# Fitting a minibinder to a HigA-family antidote protein

This site on the HigA-family addiction module antidote protein from an Alphaproteobacteria bacterium posed a problem of mixed chemistry. It placed a basic N-terminal stretch, acidic helical residues and an aromatic and methionine patch edged with polar groups in front of a single 69-residue helical minibinder.

Target sequence: MAAMTARHETIKPAHPGEHLREDYIPALKRAGVTLSGLARNLRTSRNNLNLILDARRGVSPEMAVKLAAVFPHTTPEFWANMQSNHDLWLARKTVDTSGITAVAVGQQAV

Starting binder: SPPLKQFRQFLENAKSEERVLQFIENYLDGGMGEPSELLEVLEDFVRENPQYRDEALQVFREKAAEVAQ

The predicted pose of the binder on its target:
């Protein structure tokens, strides 16, 4: 139990920009789609796209909707959830919660 | 279906167990196909890649149960 749980909880969630760079961009390039063309289709700057591909900028909900429109076999939830899972994983590793006091709500059926 | 064909292709091209497990979780989380259909693809994949079988099927079962809630 513990080993299986620990393995799943420690799976590093992919950053959605990393997934886009590694798993979609090669196929787009083979089809003759440039990064500038993709940025234009996404209604974003080439610089913003590069930051996303480098996992230096997140995929916003707006961008998740746009990515699902460009890649219609995906859903906005696919992109947005991947970003959220990555952000939460990172926050769990980096945010100091010492000194935060738990509040008991809903005790005794509220 | 196109999401299932994509899932199969990404699994077959994965270079590590970590990538295989990420694809399983991301596809279930993202609603990228019915779980039963995703499982059929995964079972074919692990038949040909038995090194991944135990961990991939365990992750699938746990994540699918989580999503079904």
């Amino acid at each position: 139990m513990a080993a299986m749980t620990a393995r799943h909880e420690t799976i590093k969630p992919a950053h959605p920009g990393e997934h886009l760079r590694e798993d979609y961009i090669p196929a787009l390039k083979r089809a003759g789609v440039t990064l500038s063309g993709l940025a234009r289709n996404l209604r974003t700057s080439r610089n913003n796209l590069n930051l996303i591909l480098d996992a230096r900028r997140g995929v916003s909900p707006e961008m998740a909707v746009k990515l699902a429109a460009v890649f219609p076999h995906t859903t906005p939830e696919f992109w947005a959830n991947m970003q959220s899972n990555h952000d939460l994983w990172l926050a769990r590793k980096t945010v100091d919660t010492s000194g935060i006091t738990a509040v008991a709500v809903g005790q005794q059926a509220v | 279906s196109p999401p299932l064909k994509q899932f199969r292709q990404f699994l077959e091209n994965a270079k590590s167990e970590e990538r295989v497990l990420q694809f399983i979780e991301n596809y279930l989380d993202g609603g990228m196909g019915e779980p039963s259909e995703l499982l059929e693809v995964l079972e074919d994949f692990v038949r040909e890649n038995p090194q991944y079988r135990d961990e991939a099927l365990q992750v699938f079962r746990e994540k699918a149960a989580e999503v079904a809630q």

Every structure and every effect on binding described here came from computation rather than experiment. Each design was made from the working design, the best so far, and its edits were carried forward only if it ranked higher.

## 1. Q6L

Against the target, the Q6L variant was predicted to perform on par with the starting binder. In binder helix 1, Gln6 had hydrogen-bonded to and rested against the target's Tyr24. Leucine cannot make that bond, but the variant had no reliable pose, so contacts could not explain the tie.

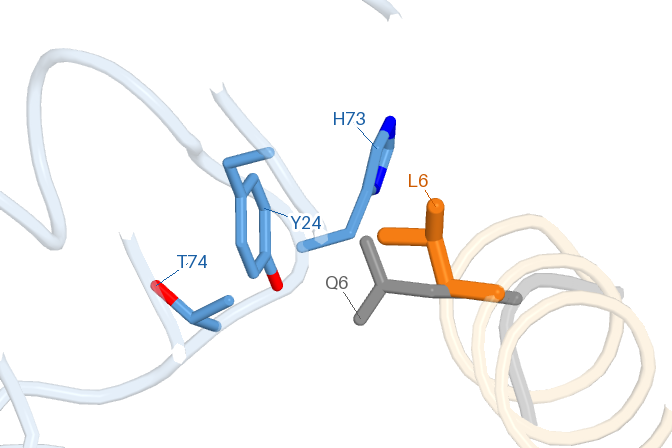
Q6L near target Tyr24, His73 and Thr74, with the old side chain gray, the new one orange and target residues blue. Here and below, any dashes link polar atoms that lie close in one sampled model; the text follows the consensus of the predictions, so the two can differ.

## 2. E62A

With E62A, the binder's engagement with the target was expected to be preserved. Glu62, in helix 4, had leaned on the target's His8, whereas alanine made no lasting contact. That interaction apparently contributed little in the starting binder.

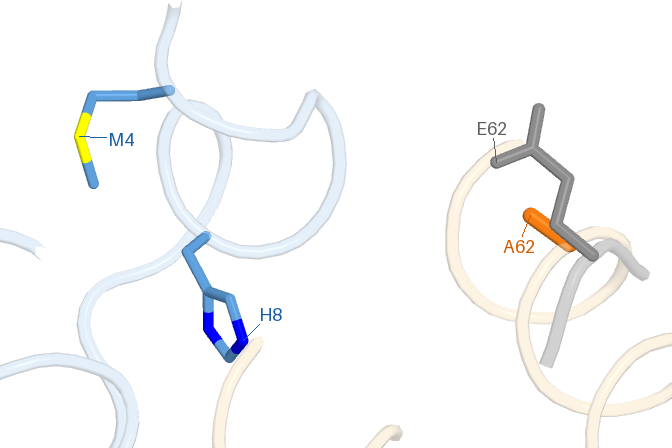
E62A beside target Met4 and His8.

## 3. E17A

The computed verdict on E17A was reduced binding. Glu17, in binder helix 2, had formed a salt bridge with the target's Arg7. Removing a negative charge near that arginine was a plausible cause, although the variant could not be placed with confidence.

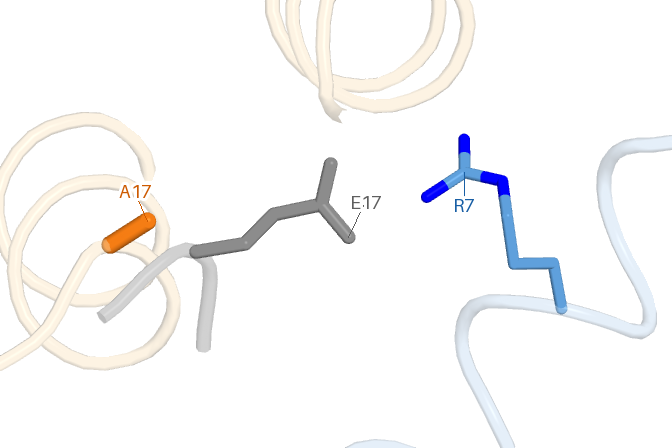
E17A with target Arg7.

## 4. E17D

After E17D, predicted affinity held. The shorter aspartate made no stable target contact, and binder Glu55 also lost its salt bridge to the target's Arg7. Read alongside the alanine result, this suggested that negative charge at position 17 mattered more than the particular salt bridge.

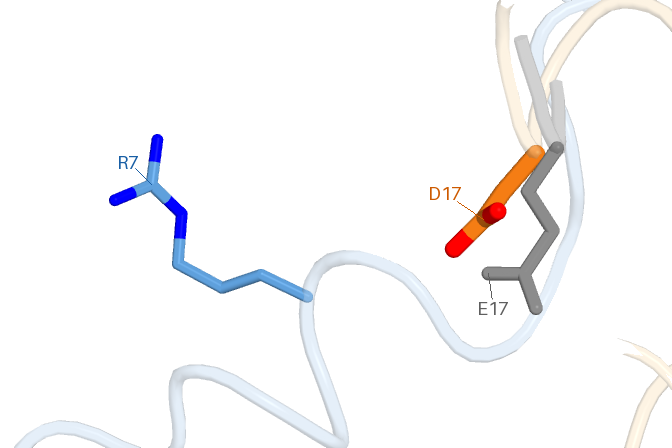
E17D with target Arg7.

## 5. E62S

The E62S variant was modelled to bind about as tightly as the working design. Serine, like alanine, gave up the glutamate's contact with the target's His8, again suggesting that this contact was dispensable at that stage.

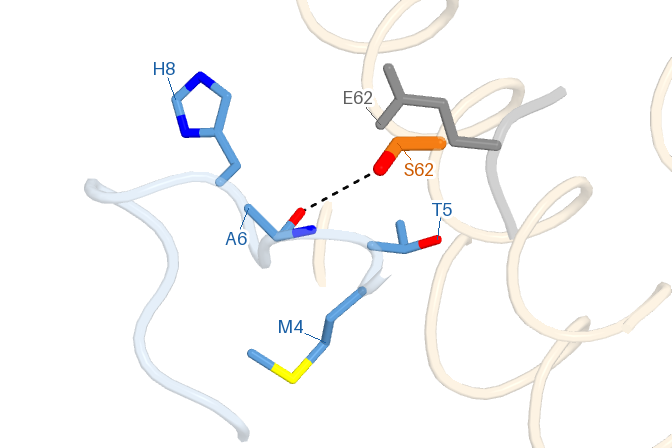
E62S near target Met4, Thr5, Ala6 and His8.

## 6. R19F and Q22N

The prediction was that R19F with Q22N weakened binding. In binder helix 2, Arg19 had made a salt bridge with target Asp23, while Gln22 had hydrogen-bonded to the backbone of target Lys12 and lain against Ala14. Phenylalanine removed the charge and asparagine shortened the amide's reach. Either could have been responsible, and no dependable pose emerged.

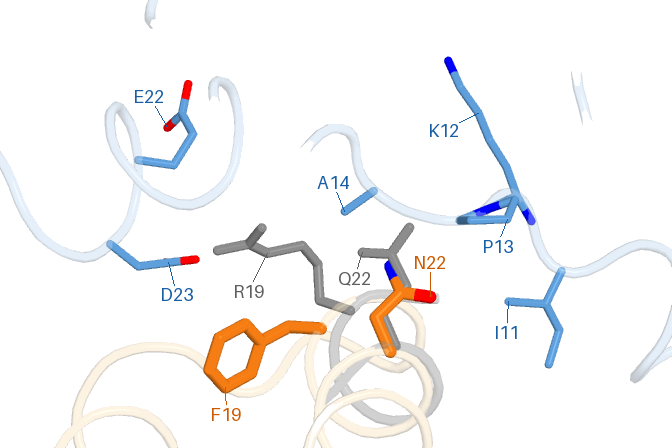
R19F and Q22N laid onto the earlier design's pose, with target Lys12, Ala14, Glu22 and Asp23.

## 7. Q58V

The Q58V variant performed on par with the working design in the predictions. Gln58, in binder helix 4, had only grazed the target's Met4, and valine packed against it. The added hydrophobic contact, close to the end of the target chain, brought no evident benefit.

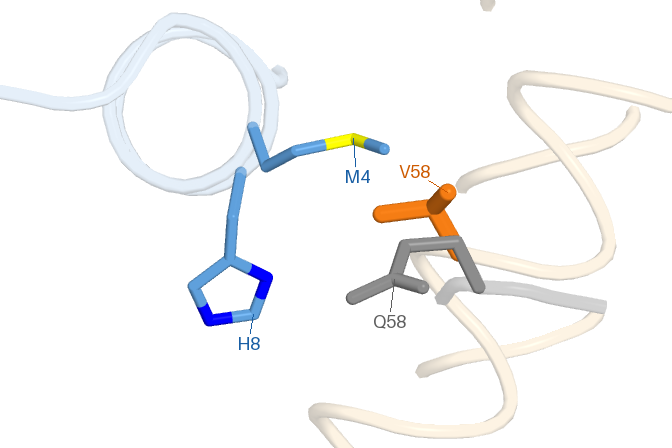
Q58V beside target Met4 and His8.

## 8. E25Q and Q58S

With E25Q and Q58S, engagement was expected to be preserved. Glu25, in binder helix 2, had brushed target His8 and Ile11, and the neutral glutamine settled against Ile11. Position 58 traded a faint contact with target Met4 for one with Arg7. Both positions seemed peripheral in this setting.

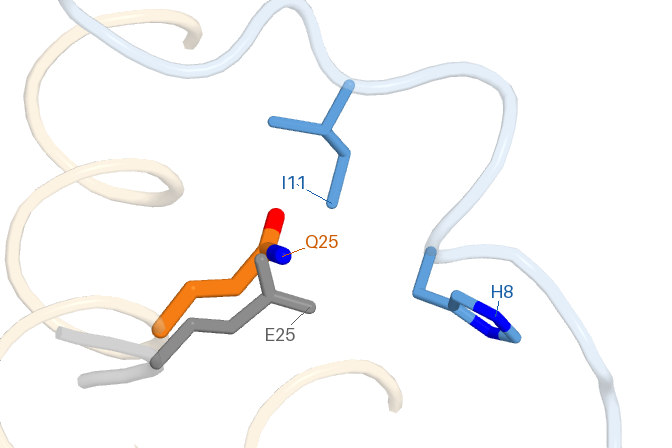
E25Q beside target His8 and Ile11.

## 9. E17D and M32I

The predicted verdict on E17D with M32I was reduced binding. Binder Glu17 had paired with target Arg7, and Met32, in a binder loop, had lain against target Thr74 and Phe78. Because E17D alone was tolerated, suspicion fell on M32I or the combination. Branched isoleucine may have fitted less well than flexible methionine, but the pose was too uncertain to tell.

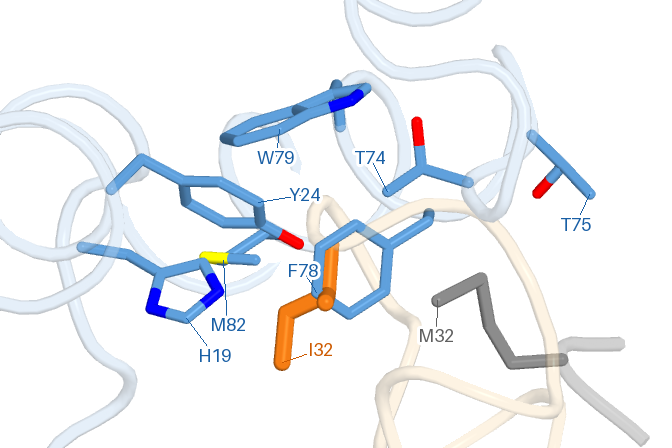
M32I laid onto the earlier design's pose, among target residues including Thr74, Phe78 and Trp79.

## 10. N26D and D29E

As a result of N26D and D29E, computed affinity decreased. In binder helix 2, Asn26 had sat against target Phe78 and Met82, while Asp29 had hydrogen-bonded to target Asn85 and, through its backbone, Asn81. A charge beside the hydrophobic patch or a longer acid at position 29 could each have been costly. The edits were not separated, and the variant's placement was unreliable.

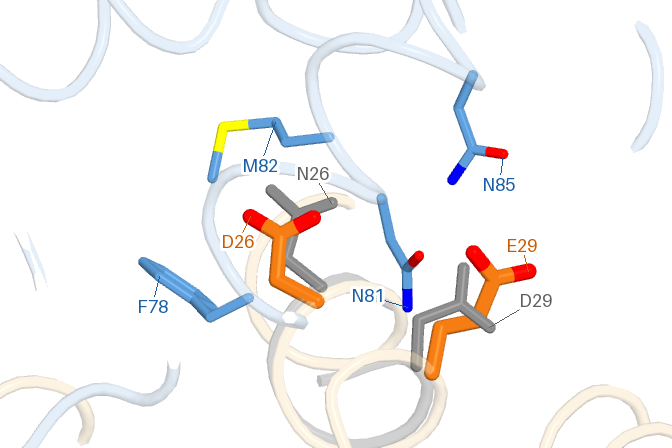
N26D and D29E laid onto the earlier design's pose, with target Phe78, Asn81, Met82 and Asn85.

## 11. N26A

The N26A variant was predicted to bind far more tightly and became the working design. Alanine kept the contact with target Phe78 but not Met82. Elsewhere, binder Glu62 gained packing with target Ala6 and a hydrogen bond to the Arg7 backbone, and binder Lys63 met target His8. A small, helix-favoring residue probably avoided burying a polar amide and let the binder seat better.

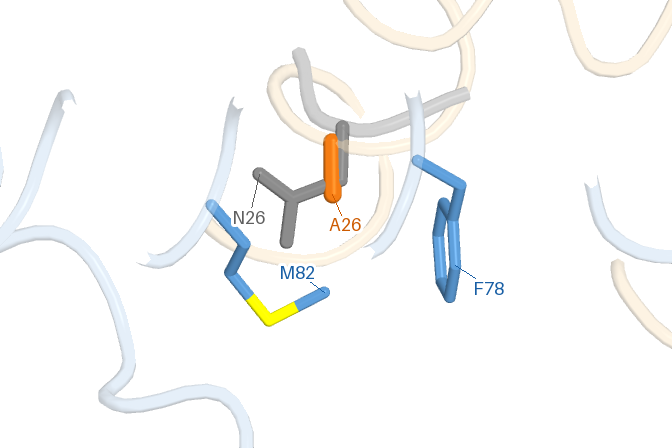
N26A with target Phe78 and Met82.

## 12. Q6E and G30L

The prediction was that Q6E with G30L greatly weakened binding. Binder Gln6 had bonded to target Tyr24, and Gly30, in helix 2, had made a backbone hydrogen bond to target Thr75. Leucine may have blocked the close approach that glycine allowed. With no trustworthy pose and neither edit tried alone, the new charge at position 6 remained a possible cause too.

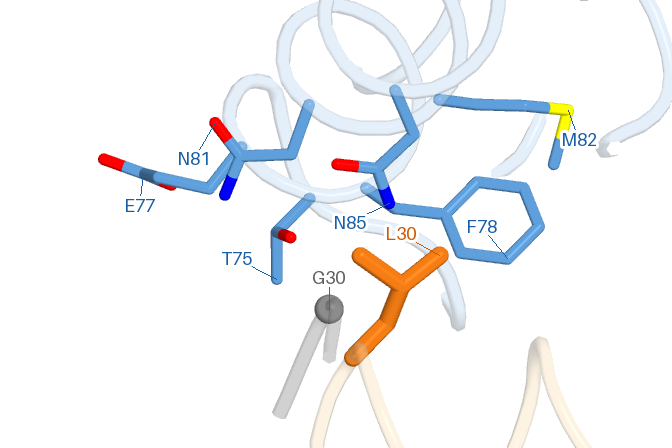
G30L among target residues including Thr75, Glu77, Phe78 and Asn81.

## 13. Q6L and E55D

Against the target, the variant with Q6L and E55D was predicted to perform worse than the working design. Leu6 lost the hydrogen bond to target Tyr24 and only skimmed that ring and His73. In helix 4, Glu55 had packed and formed a salt bridge with target Arg7, which aspartate scarcely reached. The earlier tie for Q6L made the shorter acid the likelier cause, though that tie came in a different background.

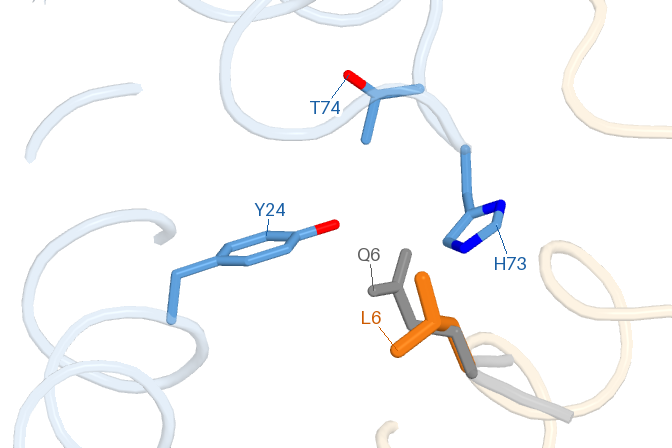
Q6L with target Tyr24, His73 and Thr74.

## 14. L21M and K63Q

With L21M and K63Q, engagement was expected to be impaired. In binder helix 2, methionine retained leucine's contact with target Ile11. In helix 4, glutamine lost lysine's contact with target His8, and Glu55 lost both its packing and its salt bridge with target Arg7. A looser hold by helix 4 could have explained the decline, but neither edit was isolated.

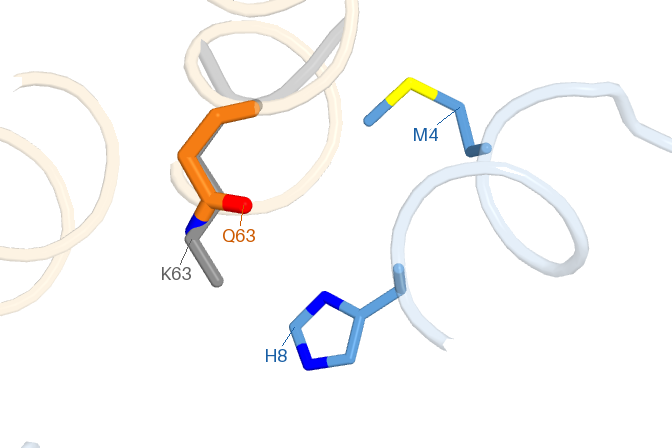
K63Q near target Met4 and His8.

## 15. E25A

The computed verdict on E25A was unchanged binding. Binder Glu25 had made only glancing contact with target His8 and Ile11, and alanine made nothing persistent. A like-charge approach between binder Glu66 and target Glu9 disappeared, as it had in the previous two designs, without a net gain. The working design still carried only N26A.

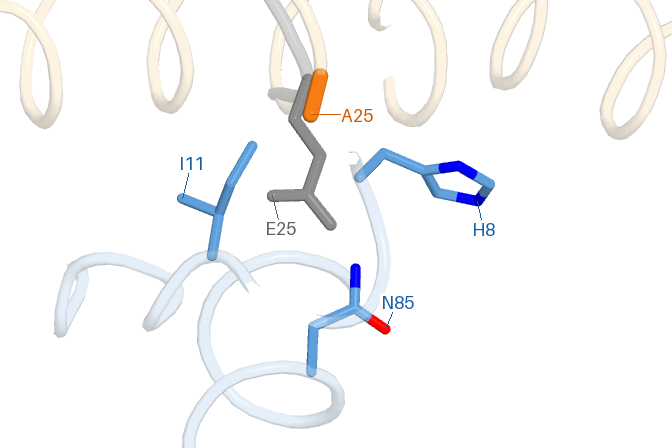
E25A with target His8, Ile11 and Asn85.

## 16. Q6L and F10D

As a result of Q6L and F10D, predicted affinity increased, and both helix 1 edits were carried forward. Position 6 exchanged its contacts with target Tyr24 for packing against His73. Phe10 had covered target His19, Asp23 and Tyr24, whereas Asp10 sat near the like charge of Asp23. Packing was also lost between binder Pro3, Phe23 and Glu55 and target His73, Asp23 and Arg7, respectively.

These mostly unfavorable-looking changes did not explain the improvement. Q6L had brought no gain before, but F10D was never tried alone, so the credit belonged to the pair.

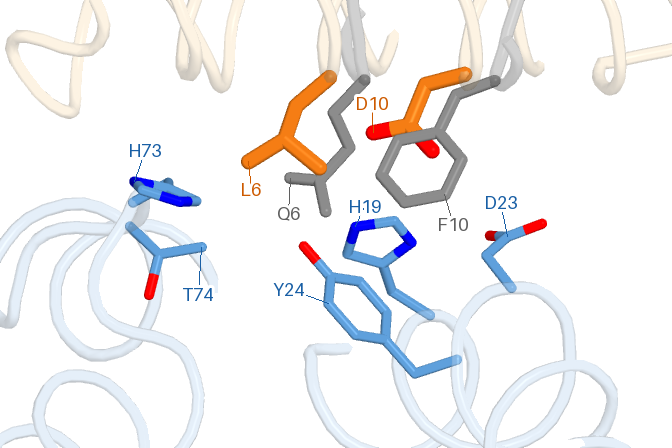
Q6L and F10D with target His19, Asp23, Tyr24, His73 and Thr74.

## 17. E25A

Made on the updated working design, the E25A variant was modelled to bind more tightly, and the edit was kept. Binder Glu25 had by then come to rest against target Ile11, a contact that alanine gave up. Meanwhile, binder Gln58 gained packing with target Arg7, and Glu62 picked up target Ala6 and a hydrogen bond to the Arg7 backbone. Trimming the glutamate may have helped helix 4 settle in this background, where the side chain lay closer to the target than in design 15.

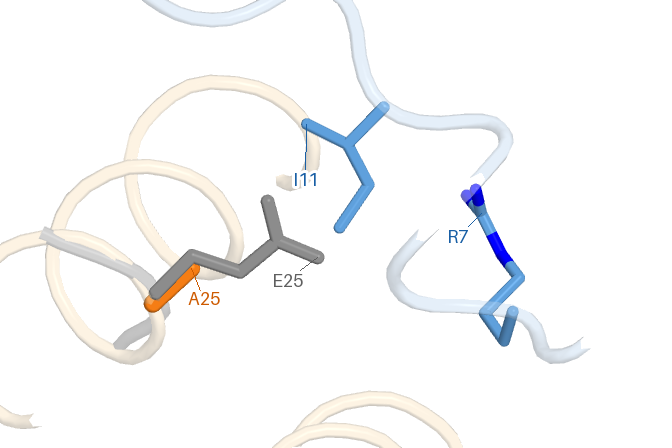
E25A with target Arg7 and Ile11.

## 18. A26L

The prediction was that A26L greatly weakened binding, and it was not retained. Alanine had touched only target Phe78, while leucine also reached His19 and Met82. Binder Gln22 shifted from target Ala14 to Ile11, and binder Phe23 regained target Asp23. The extra bulk probably disturbed the seating of helix 2 despite the added contacts, consistent with alanine also outperforming asparagine.

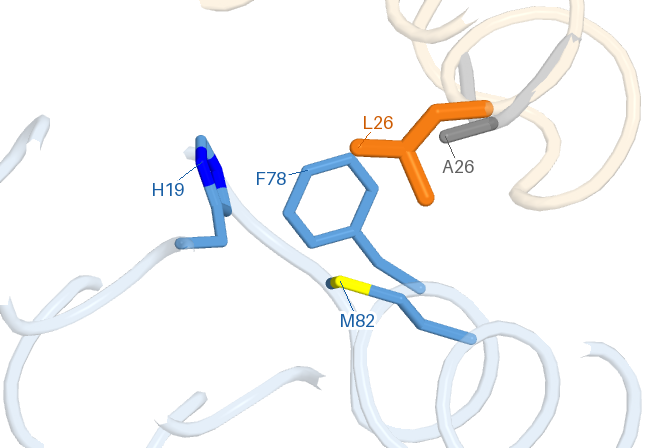
A26L with target His19, Phe78 and Met82.

## The final design and what the target wants

The best binder was design 17, which carried Q6L, F10D, E25A and N26A. Its predicted binding was far better than that of the starting binder, and its interface was modelled with confidence.

Final binder: SPPLKLFRQDLENAKSEERVLQFIAAYLDGGMGEPSELLEVLEDFVRENPQYRDEALQVFREKAAEVAQ

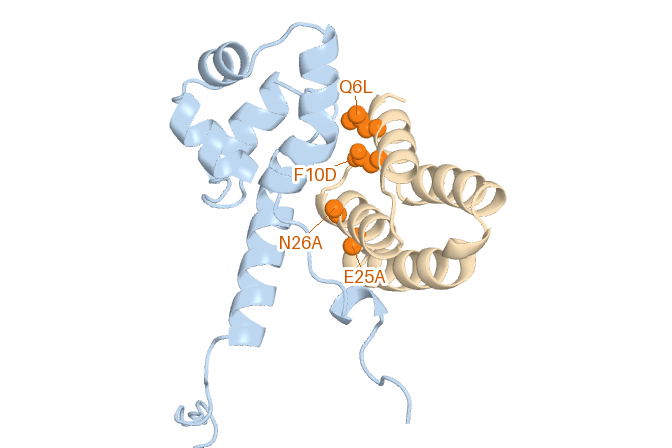
The whole final complex, with the target pale blue, the binder pale orange and side chains that differ from the start as orange spheres.

The predictions favored a close fit around the target's Phe78, supplied by binder Ala26, Tyr27 and Met32. The clearest preference was for a small nonpolar residue at position 26. Nearby, binder Gly30 and Asp29 hydrogen-bonded to the polar rim of target Thr75, Asn81 and Asn85. Along the rest of helix 2, the favored design paired cationic Arg19 with target Asp23, hydrophobic Leu21 with Ile11, the long amide of Gln22 with the Lys12 backbone, and aromatic Phe23 with His19. Apart from position 26, these assignments rested on modelled contacts and, at most, paired edits.

Toward the target's Arg7 and His8, the predictions favored an acid at binder position 17, probably the reach of glutamate at 55, and alanine at 25 once helix 1 carried Leu6 and Asp10. That helix 1 pair was favored as a unit, for unexplained reasons. Binder Glu62, dispensable at first, ended up hydrogen-bonded to target Arg7 and His8, so its early tolerance of edits may not carry over.

The predictions argued against bulk at position 26 and against removing the charge at 17. More tentatively, they disfavored enlarging Gly30, branching position 32, and disturbing the polar contacts of Arg19, Gln22 and Asp29. Added hydrophobic contact alone was a poor guide to predicted binding on this target.